The target here is a bacterial two-component response regulator, one of the signaling proteins that bacteria switch on by phosphorylation. The binder is a nanobody, a single antibody domain that reaches its target mostly through three loops, CDR1, CDR2 and CDR3. Everything below is computed: the structures are models, and each verdict on binding reflects how a structure prediction model scored that variant's interface, not a laboratory measurement.

Target sequence: MVKILLVEDNEMNRDMLKRRLFRKGYEVFIAVDGAEGVELAHSKMPDLILMDMSLPVMDGWEATRQIKADPKTKAIPVIALTAHAMAGDREKCLAAGCNDYDTKPVEFSRLLDKIEVCLKKATAP

Starting nanobody: QVQLVESGGGLVQPGGSLRLSCVASGFISNVLFRNWFRQAPGKEREFVAGVNVKTGRTYYADSVKGRFTVSRDDAKNTVYLQMNSLKPEDTGVYYCKRYDSDSGESLWGQGTQVTVSS

The two are predicted to dock like this:
Amino acid sequence: MVKILLVEDNEMNRDMLKRRLFRKGYEVFIAVDGAEGVELAHSKMPDLILMDMSLPVMDGWEATRQIKADPKTKAIPVIALTAHAMAGDREKCLAAGCNDYDTKPVEFSRLLDKIEVCLKKATAP
Amino acid sequence: QVQLVESGGGLVQPGGSLRLSCVASGFISNVLFRNWFRQAPGKEREFVAGVNVKTGRTYYADSVKGRFTVSRDDAKNTVYLQMNSLKPEDTGVYYCKRYDSDSGESLWGQGTQVTVSS
Repeated sequence: MVKILLVEDNEMNRDMLKRRLFRKGYEVFIAVDGAEGVELAHSKMPDLILMDMSLPVMDGWEATRQIKADPKTKAIPVIALTAHAMAGDREKCLAAGCNDYDTKPVEFSRLLDKIEVCLKKATAP
Repeated sequence: QVQLVESGGGLVQPGGSLRLSCVASGFISNVLFRNWFRQAPGKEREFVAGVNVKTGRTYYADSVKGRFTVSRDDAKNTVYLQMNSLKPEDTGVYYCKRYDSDSGESLWGQGTQVTVSS
């Protein structure tokens, strides 16, 4: 079963995405701040991370940089979830090492397509 | 059994400095982060600063950036919070925290009071 780590501090967003991903056959782990996200990435080794960028304690940009700097977790694809669909956010995603990004409010079919693309790339020889 | 014990709080005038300590005792499992939080009367607990104990990388809340510094002594299982240029807004109980990713539970210390007043 494919494991997704969802890092999101908003309870309503977490619950909605977790339910929808579960219905698509994913196992979902939850972190509510960036530091928890890095801890769980390291301990659970998910197949993909959905990283909200506006997080308490440690924001998603810093969490992503720490994940990508660690040889154990750097191969795990990270999709950034950002409130801003501006060109600056794309550049920040690339600089942090994100594999893709999507905008909030989340449109689930678009996010699911990006998840599937990232998972396919991660398993390619 | 893991315990976190904070110390070093006290009463200080605005502009003063304090250094807080957080000592971890007992069995310490795989932990990446040691974090400081604070709670002012009538407010929710808020993040202050943290450190990745494997890499030494630190991170800070905007309200304390440039004034507070996290450091550590790995031989003593201790993290420190050096607080400079203290303001009345820094008043509160300061806690250290670690997150146990195996259990999904957070461990908190008992807290140490910091009071900044003229």

Residues are numbered straight along each chain, not by an antibody scheme. In the starting model, the nanobody sat on two target helices, one running through Ala35, Glu39 and Ser43, the other through Glu62 and Gln66, and on nearby loops containing Val57 and Met58. From CDR1, Leu32 and Phe33 lay against the first helix, and the backbone of each hydrogen-bonded to Glu39. From CDR2, Asn52 hydrogen-bonded to Gln66, Arg57 paired with Glu62, and Tyr59 covered Met58. From CDR3, Tyr99 rested on Glu36 and Glu39, while Ser101 hydrogen-bonded to Ser43. Two framework residues, Phe37 and Phe47, touched Val57.

The first variant was p.Phe33Gln + p.Tyr99Asp. In the nanobody, Phe33 touched the target's Ala35, Val38, Glu39, Met58 and Gln66, and Tyr99 lay on Glu36 and Glu39. The pair was predicted to bind far worse, so the starting design remained the incumbent. The model found no placement it trusted, leaving no new contacts to read. Aspartate facing two glutamates probably invited repulsion, but the two changes cannot be separated.

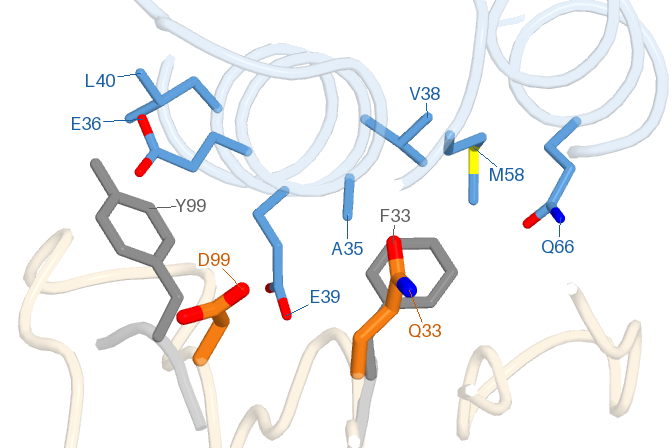
p.Phe33Gln + p.Tyr99Asp laid onto the earlier design's pose, with old side chains in gray, new ones in orange, and target residues including Val38, Glu39 and Met58 in blue. Throughout, dashed lines are the polar contacts of just the one model drawn; the description keeps to bonds found in a majority of the models.

Next came p.Arg57Tyr in CDR2. The arginine formed a salt bridge with the target's Glu62 and lay on Gln66, but it was also close to Arg65, a like charge. This variant ranked far higher and became the incumbent. Tyr57 still covered Glu62 and Gln66, with a hydrogen bond to Glu62 in place of the salt bridge. A likely reason is that a neutral aromatic ring kept the coverage without the repulsion from Arg65.

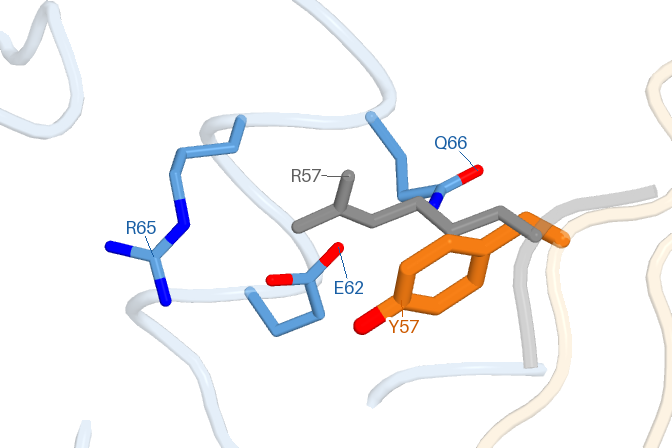
p.Arg57Tyr beside target residues Glu62, Arg65 and Gln66.

On that background, p.Phe33Ile changed the CDR1 residue that covered Ala35, Val38, Glu39 and Met58. It was predicted to bind better, and the change was carried forward. Ile33 touched only Val38 and Glu39, though its backbone kept the hydrogen bond to Glu39. Elsewhere, the binder's Lys54 gained a salt bridge with the target's Asp70, while Tyr57 lost its contacts with Glu62. The smaller greasy side chain may simply have let the rest of the interface settle more favorably.

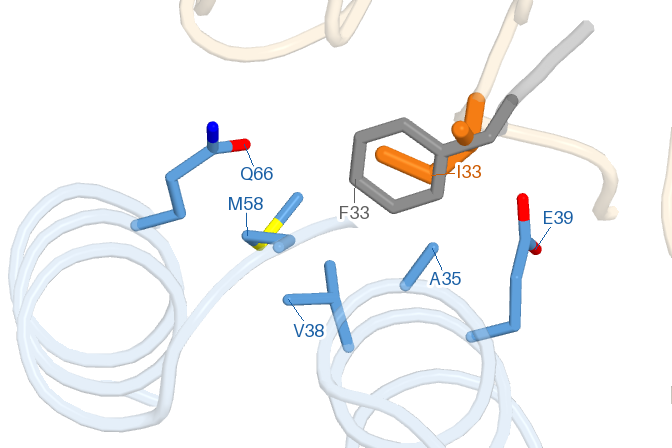
p.Phe33Ile near target residues Ala35, Val38, Glu39 and Met58.

The same position was then changed again, as p.Ile33Glu, replacing the side chain that lay on Val38 and Glu39. The variant ranked far lower, and the incumbent stayed. No reliable pose emerged. Charge offers a plausible explanation: a glutamate here would sit near the target's own Glu39, in a spot that had held only greasy side chains.

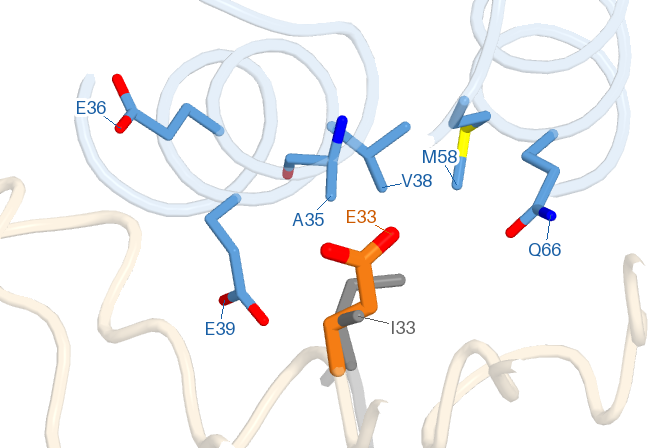
p.Ile33Glu laid onto the earlier design's pose, near target residues Val38, Glu39 and Met58.

In CDR3, p.Tyr99Pro replaced the tyrosine that lay across Glu36 and Glu39. It was predicted to bind far worse and was not kept. Pro99 still touched both glutamates, but in CDR1 Leu32 and Ile33 lost their packing against Glu39, and Ile33 also came away from Val38. The smaller, non-aromatic proline probably supported the neighboring contacts less well.

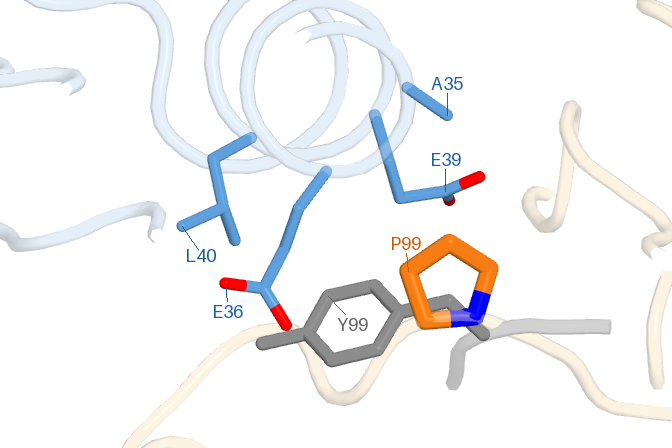
p.Tyr99Pro near target residues Glu36, Glu39 and Leu40.

The next variant combined p.Ile33Pro + p.Tyr57Phe. Ile33 covered Val38 and Glu39, and its backbone hydrogen-bonded to Glu39; Tyr57 lay against Arg65, Gln66 and Ala69. Together the changes ranked far lower, leaving the incumbent in place. Neither new residue was positioned with confidence. Proline lacks the backbone hydrogen that most residues can offer, which may have hurt, but this pair alone could not assign the blame.

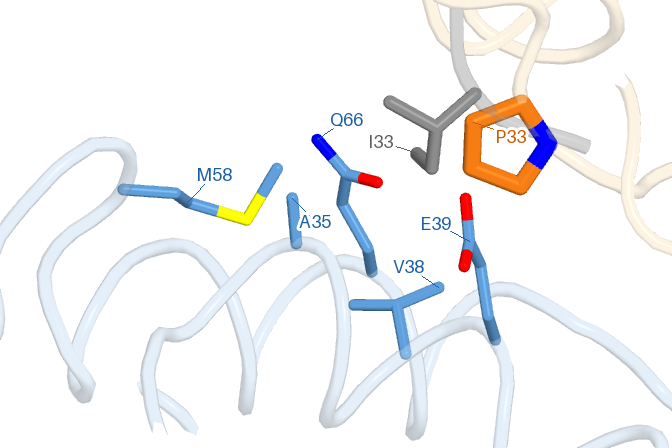
The p.Ile33Pro change from this double variant, near target residues Ala35, Val38 and Glu39.

Then came p.Asn52Gln + p.Ser101His. Asn52, in CDR2, touched and hydrogen-bonded to Gln66; Ser101, in CDR3, lay on Leu40 and hydrogen-bonded to Ser43. The variant was predicted to bind far worse, and the incumbent held. Its pose was too uncertain to interpret. Both new side chains are larger than the ones they replaced, so crowding is possible, but the share owed to each is unknown.

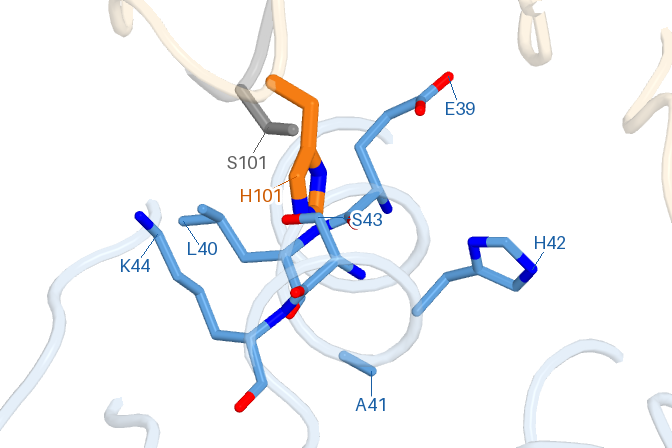
The p.Ser101His change laid onto the earlier design's pose, near target residues Leu40, His42 and Ser43.

Two CDR2 positions changed together in p.Thr55Phe + p.Tyr59Leu. Thr55 touched Ala69 and Asp70, while Tyr59 covered Met58 and Glu62. This variant also ranked far lower and was set aside. With no dependable pose, the contacts explain little. The changes added an aromatic ring at one position and removed one at the other, and either could have contributed.

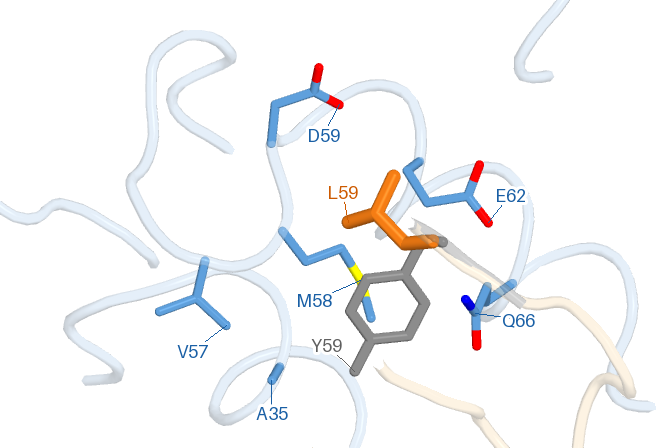
The p.Tyr59Leu change laid onto the earlier design's pose, near target residues Ala35, Val57 and Met58.

The following variant was p.Val31Thr + p.Ser106Phe. Val31, in CDR1, only grazed Glu39, and Ser106, in CDR3, had no lasting contact with the target. The pair was predicted to bind better and became the new incumbent. Thr31 now rested on Glu39, and Phe106 spread over Glu36, Glu39 and Leu40. Thr55 also gained a hydrogen bond to Gln66. The large new aromatic surface is a reasonable explanation, though the two changes were not tested apart.

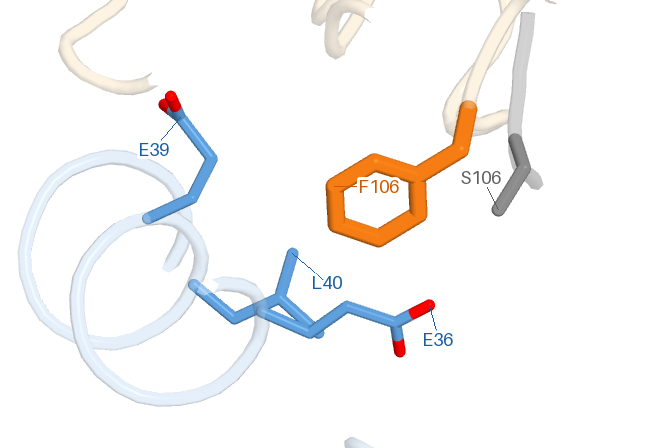
The p.Ser106Phe change, with the old binder laid onto the new pose, near target residues Glu36, Glu39 and Leu40.

On this new background, p.Ile33Pro was made by itself. Ile33 now touched Ala35, Val38 and Glu39, and its backbone still hydrogen-bonded to Glu39. The variant ranked far lower, and the incumbent was unchanged. Pro33 kept Ala35 and Glu39 but lost Val38 and the backbone hydrogen bond. That loss fits proline's missing backbone hydrogen, and shows that this change is damaging without any help.

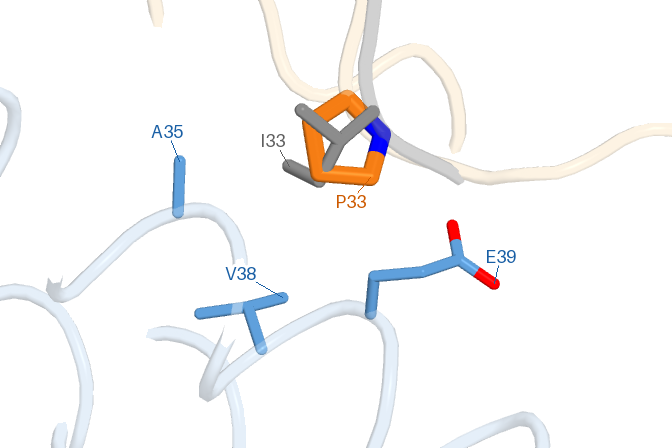
p.Ile33Pro near target residues Ala35, Val38 and Glu39.

Next, p.Asn30Gly + p.Lys54Arg altered CDR1 and CDR2. Asn30 barely reached His42, while Lys54 formed a salt bridge with Asp70. The variant ranked about level with the incumbent, which was retained. Gly30 gained a backbone hydrogen bond to His42, and Arg54 kept the salt bridge. Since lysine and arginine are both positively charged, Asp70 probably accepts either.

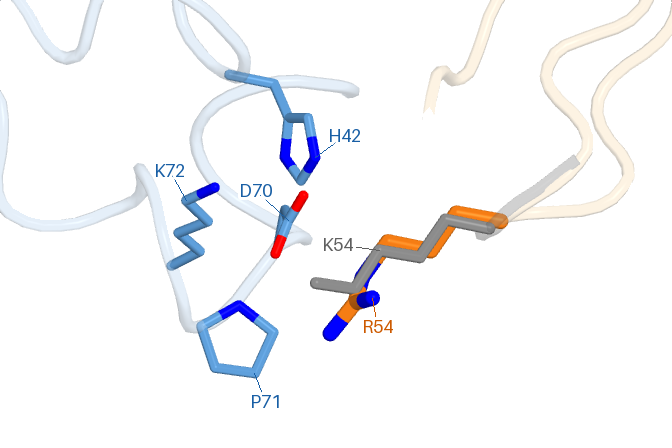
The p.Lys54Arg change near target residues His42, Asp70 and Lys72.

Attention moved to Tyr59, which covered the target's Ala35, Val57 and Met58, with p.Tyr59Gln. This was predicted to bind worse, so the tyrosine stayed. Gln59 made a side-chain hydrogen bond to the backbone of Val57 but touched only Met58 otherwise. Thr55 also lost its hydrogen bond to Gln66. One new polar contact apparently did not repay the lost aromatic coverage of a mostly greasy patch.

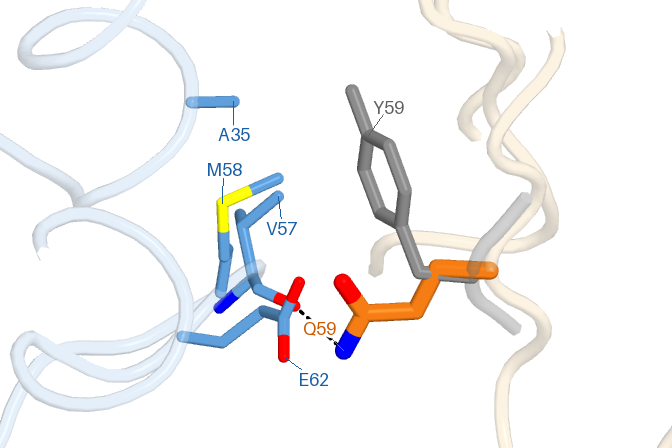
p.Tyr59Gln near target residues Ala35, Val57 and Met58.

The next variant, p.Tyr59Phe, removed only the hydroxyl group from that same ring over Ala35, Val57 and Met58. It performed on par with the incumbent in the prediction, and was not adopted. Phe59 kept all three contacts, even though Thr55 again lost its hydrogen bond to Gln66. The ring, rather than the hydroxyl, seems to matter here.

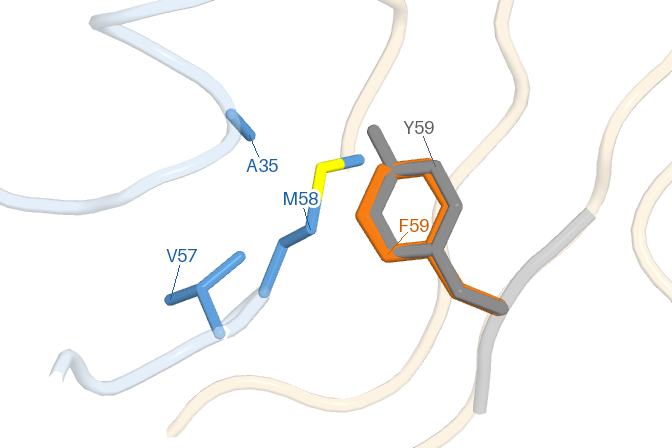
p.Tyr59Phe near target residues Ala35, Val57 and Met58.

With p.Tyr59Leu, the ring over Ala35, Val57 and Met58 gave way to a smaller greasy side chain. The variant ranked lower, and the incumbent remained. Leu59 reached only Met58, although Tyr57 gained a hydrogen bond to Glu62. Greasiness alone was probably not enough; the breadth of an aromatic ring appears to count.

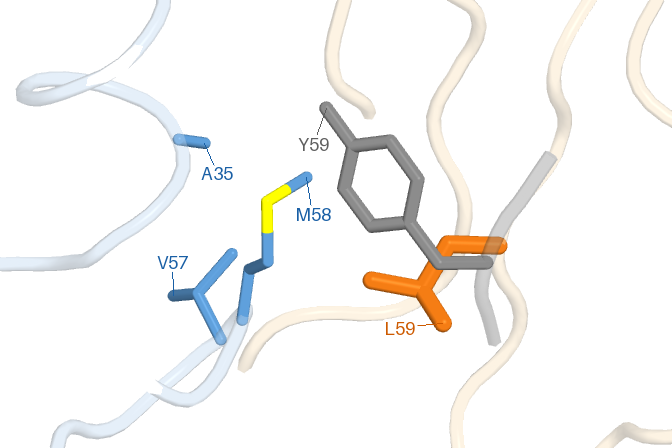
p.Tyr59Leu near target residues Ala35, Val57 and Met58.

Two CDR1 positions changed in p.Leu32Arg + p.Asn35Val. Leu32 lay on His42, with its backbone hydrogen-bonded to Glu39; Asn35 only brushed Ala35 and Val57. The pair was predicted to bind worse and was dropped. Arg32 kept the backbone bond and added a hydrogen bond to His42 and a salt bridge with Asp70, but Lys54 lost its own salt bridge there. Two positive side chains may have competed for one aspartate, while Val35 changed little in its contacts.

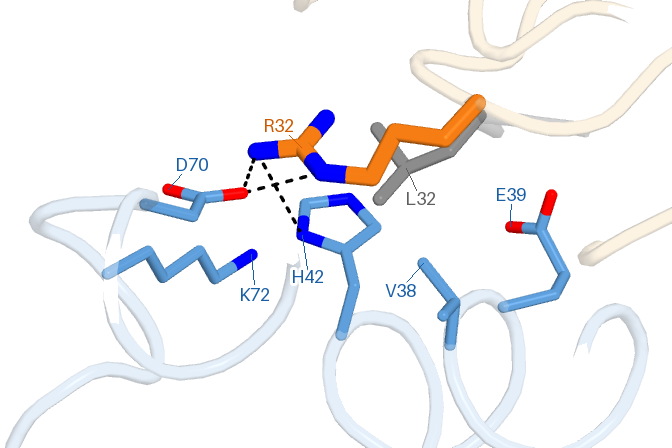
The p.Leu32Arg change near target residues Glu39, His42 and Asp70.

In p.Thr31Ala, the CDR1 threonine resting on Glu39 was trimmed to alanine. The prediction showed no real difference, and the incumbent kept its threonine. Ala31 scarcely met Glu39, which suggests that the threonine side chain contributes little.

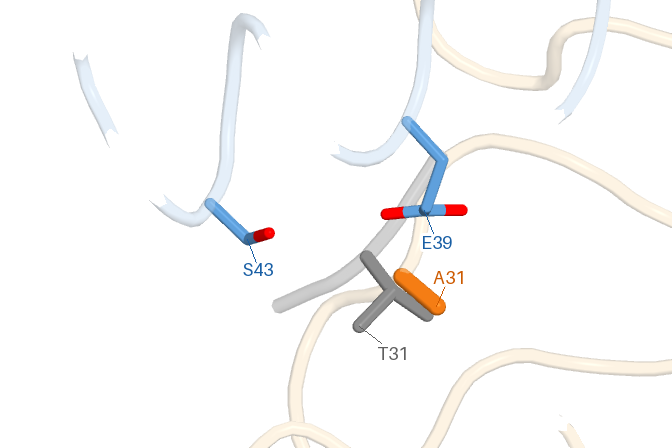
p.Thr31Ala near target residues Glu39 and Ser43.

The variant p.Tyr57Phe then took the hydroxyl from the CDR2 ring that lay on Met58, Glu62 and Gln66. It ranked about the same, so nothing was carried forward. Phe57 held Glu62 and Gln66 but let go of Met58. As at position 59, the aromatic ring seems to do most of the work.

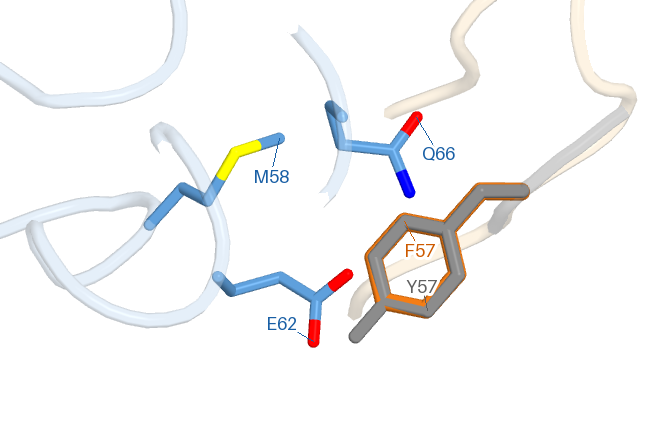
p.Tyr57Phe near target residues Met58, Glu62 and Gln66.

The last variant, p.Tyr59Asp, put an acid where the tyrosine covered Ala35, Val57 and Met58. It was predicted to bind far worse, and the incumbent stood. Asp59 merely grazed Val57, and Thr55 lost its hydrogen bond to Gln66. A small, charged side chain is a poor match for this greasy patch.

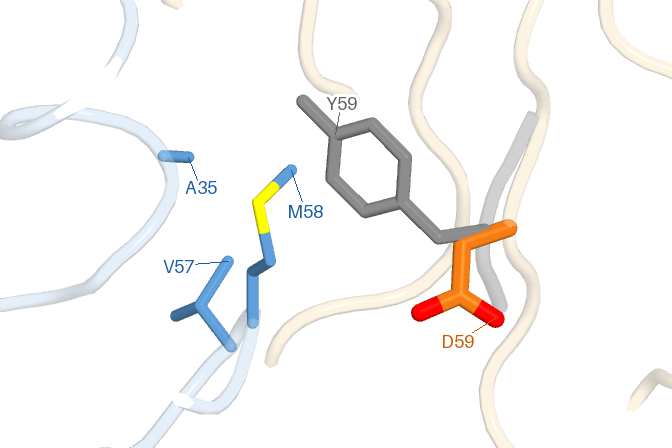
p.Tyr59Asp near target residues Ala35, Val57 and Met58.

The best design overall was therefore the starting nanobody with p.Val31Thr + p.Phe33Ile + p.Arg57Tyr + p.Ser106Phe, predicted to bind far better than the start.

Final nanobody: QVQLVESGGGLVQPGGSLRLSCVASGFISNTLIRNWFRQAPGKEREFVAGVNVKTGYTYYADSVKGRFTVSRDDAKNTVYLQMNSLKPEDTGVYYCKRYDSDSGEFLWGQGTQVTVSS

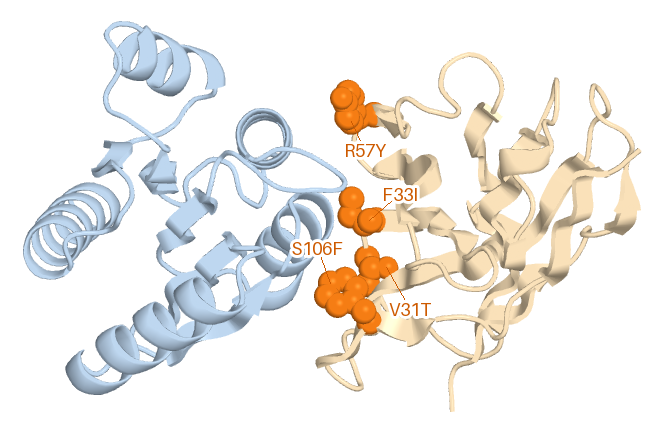
The whole final complex, with the target in pale blue, the binder in pale orange, and the side chains that differ from the start as orange spheres.

For this target, the predictions favor a binder that lays greasy and aromatic side chains over the helix from Ala35 to Ser43 and the neighboring Val57 and Met58. Position 33 wants a greasy side chain, with isoleucine preferred to phenylalanine, and a backbone free to hydrogen-bond to Glu39; glutamate and proline should be avoided. Positions 57 and 59 want aromatic rings, and tyrosine and phenylalanine ranked about equally at both. At 59, leucine and glutamine were weaker, and aspartate much weaker. Tyr99 is best kept, since proline there was costly.

Other lessons are less certain. A positive charge at 54 suits Asp70, and lysine or arginine seems to serve. Phe106 probably helps by covering Glu36, Glu39 and Leu40, but it arrived together with Thr31, whose own side chain appears to matter little. The losses at Asn52 and Ser101, and at Leu32 and Asn35, came from paired changes, so they advise caution without naming a culprit. The same holds for phenylalanine at 55, tried only alongside a change at 59. Above all, the predictions warn against adding negative charge to the binder where it meets this helix, which already presents Glu36 and Glu39.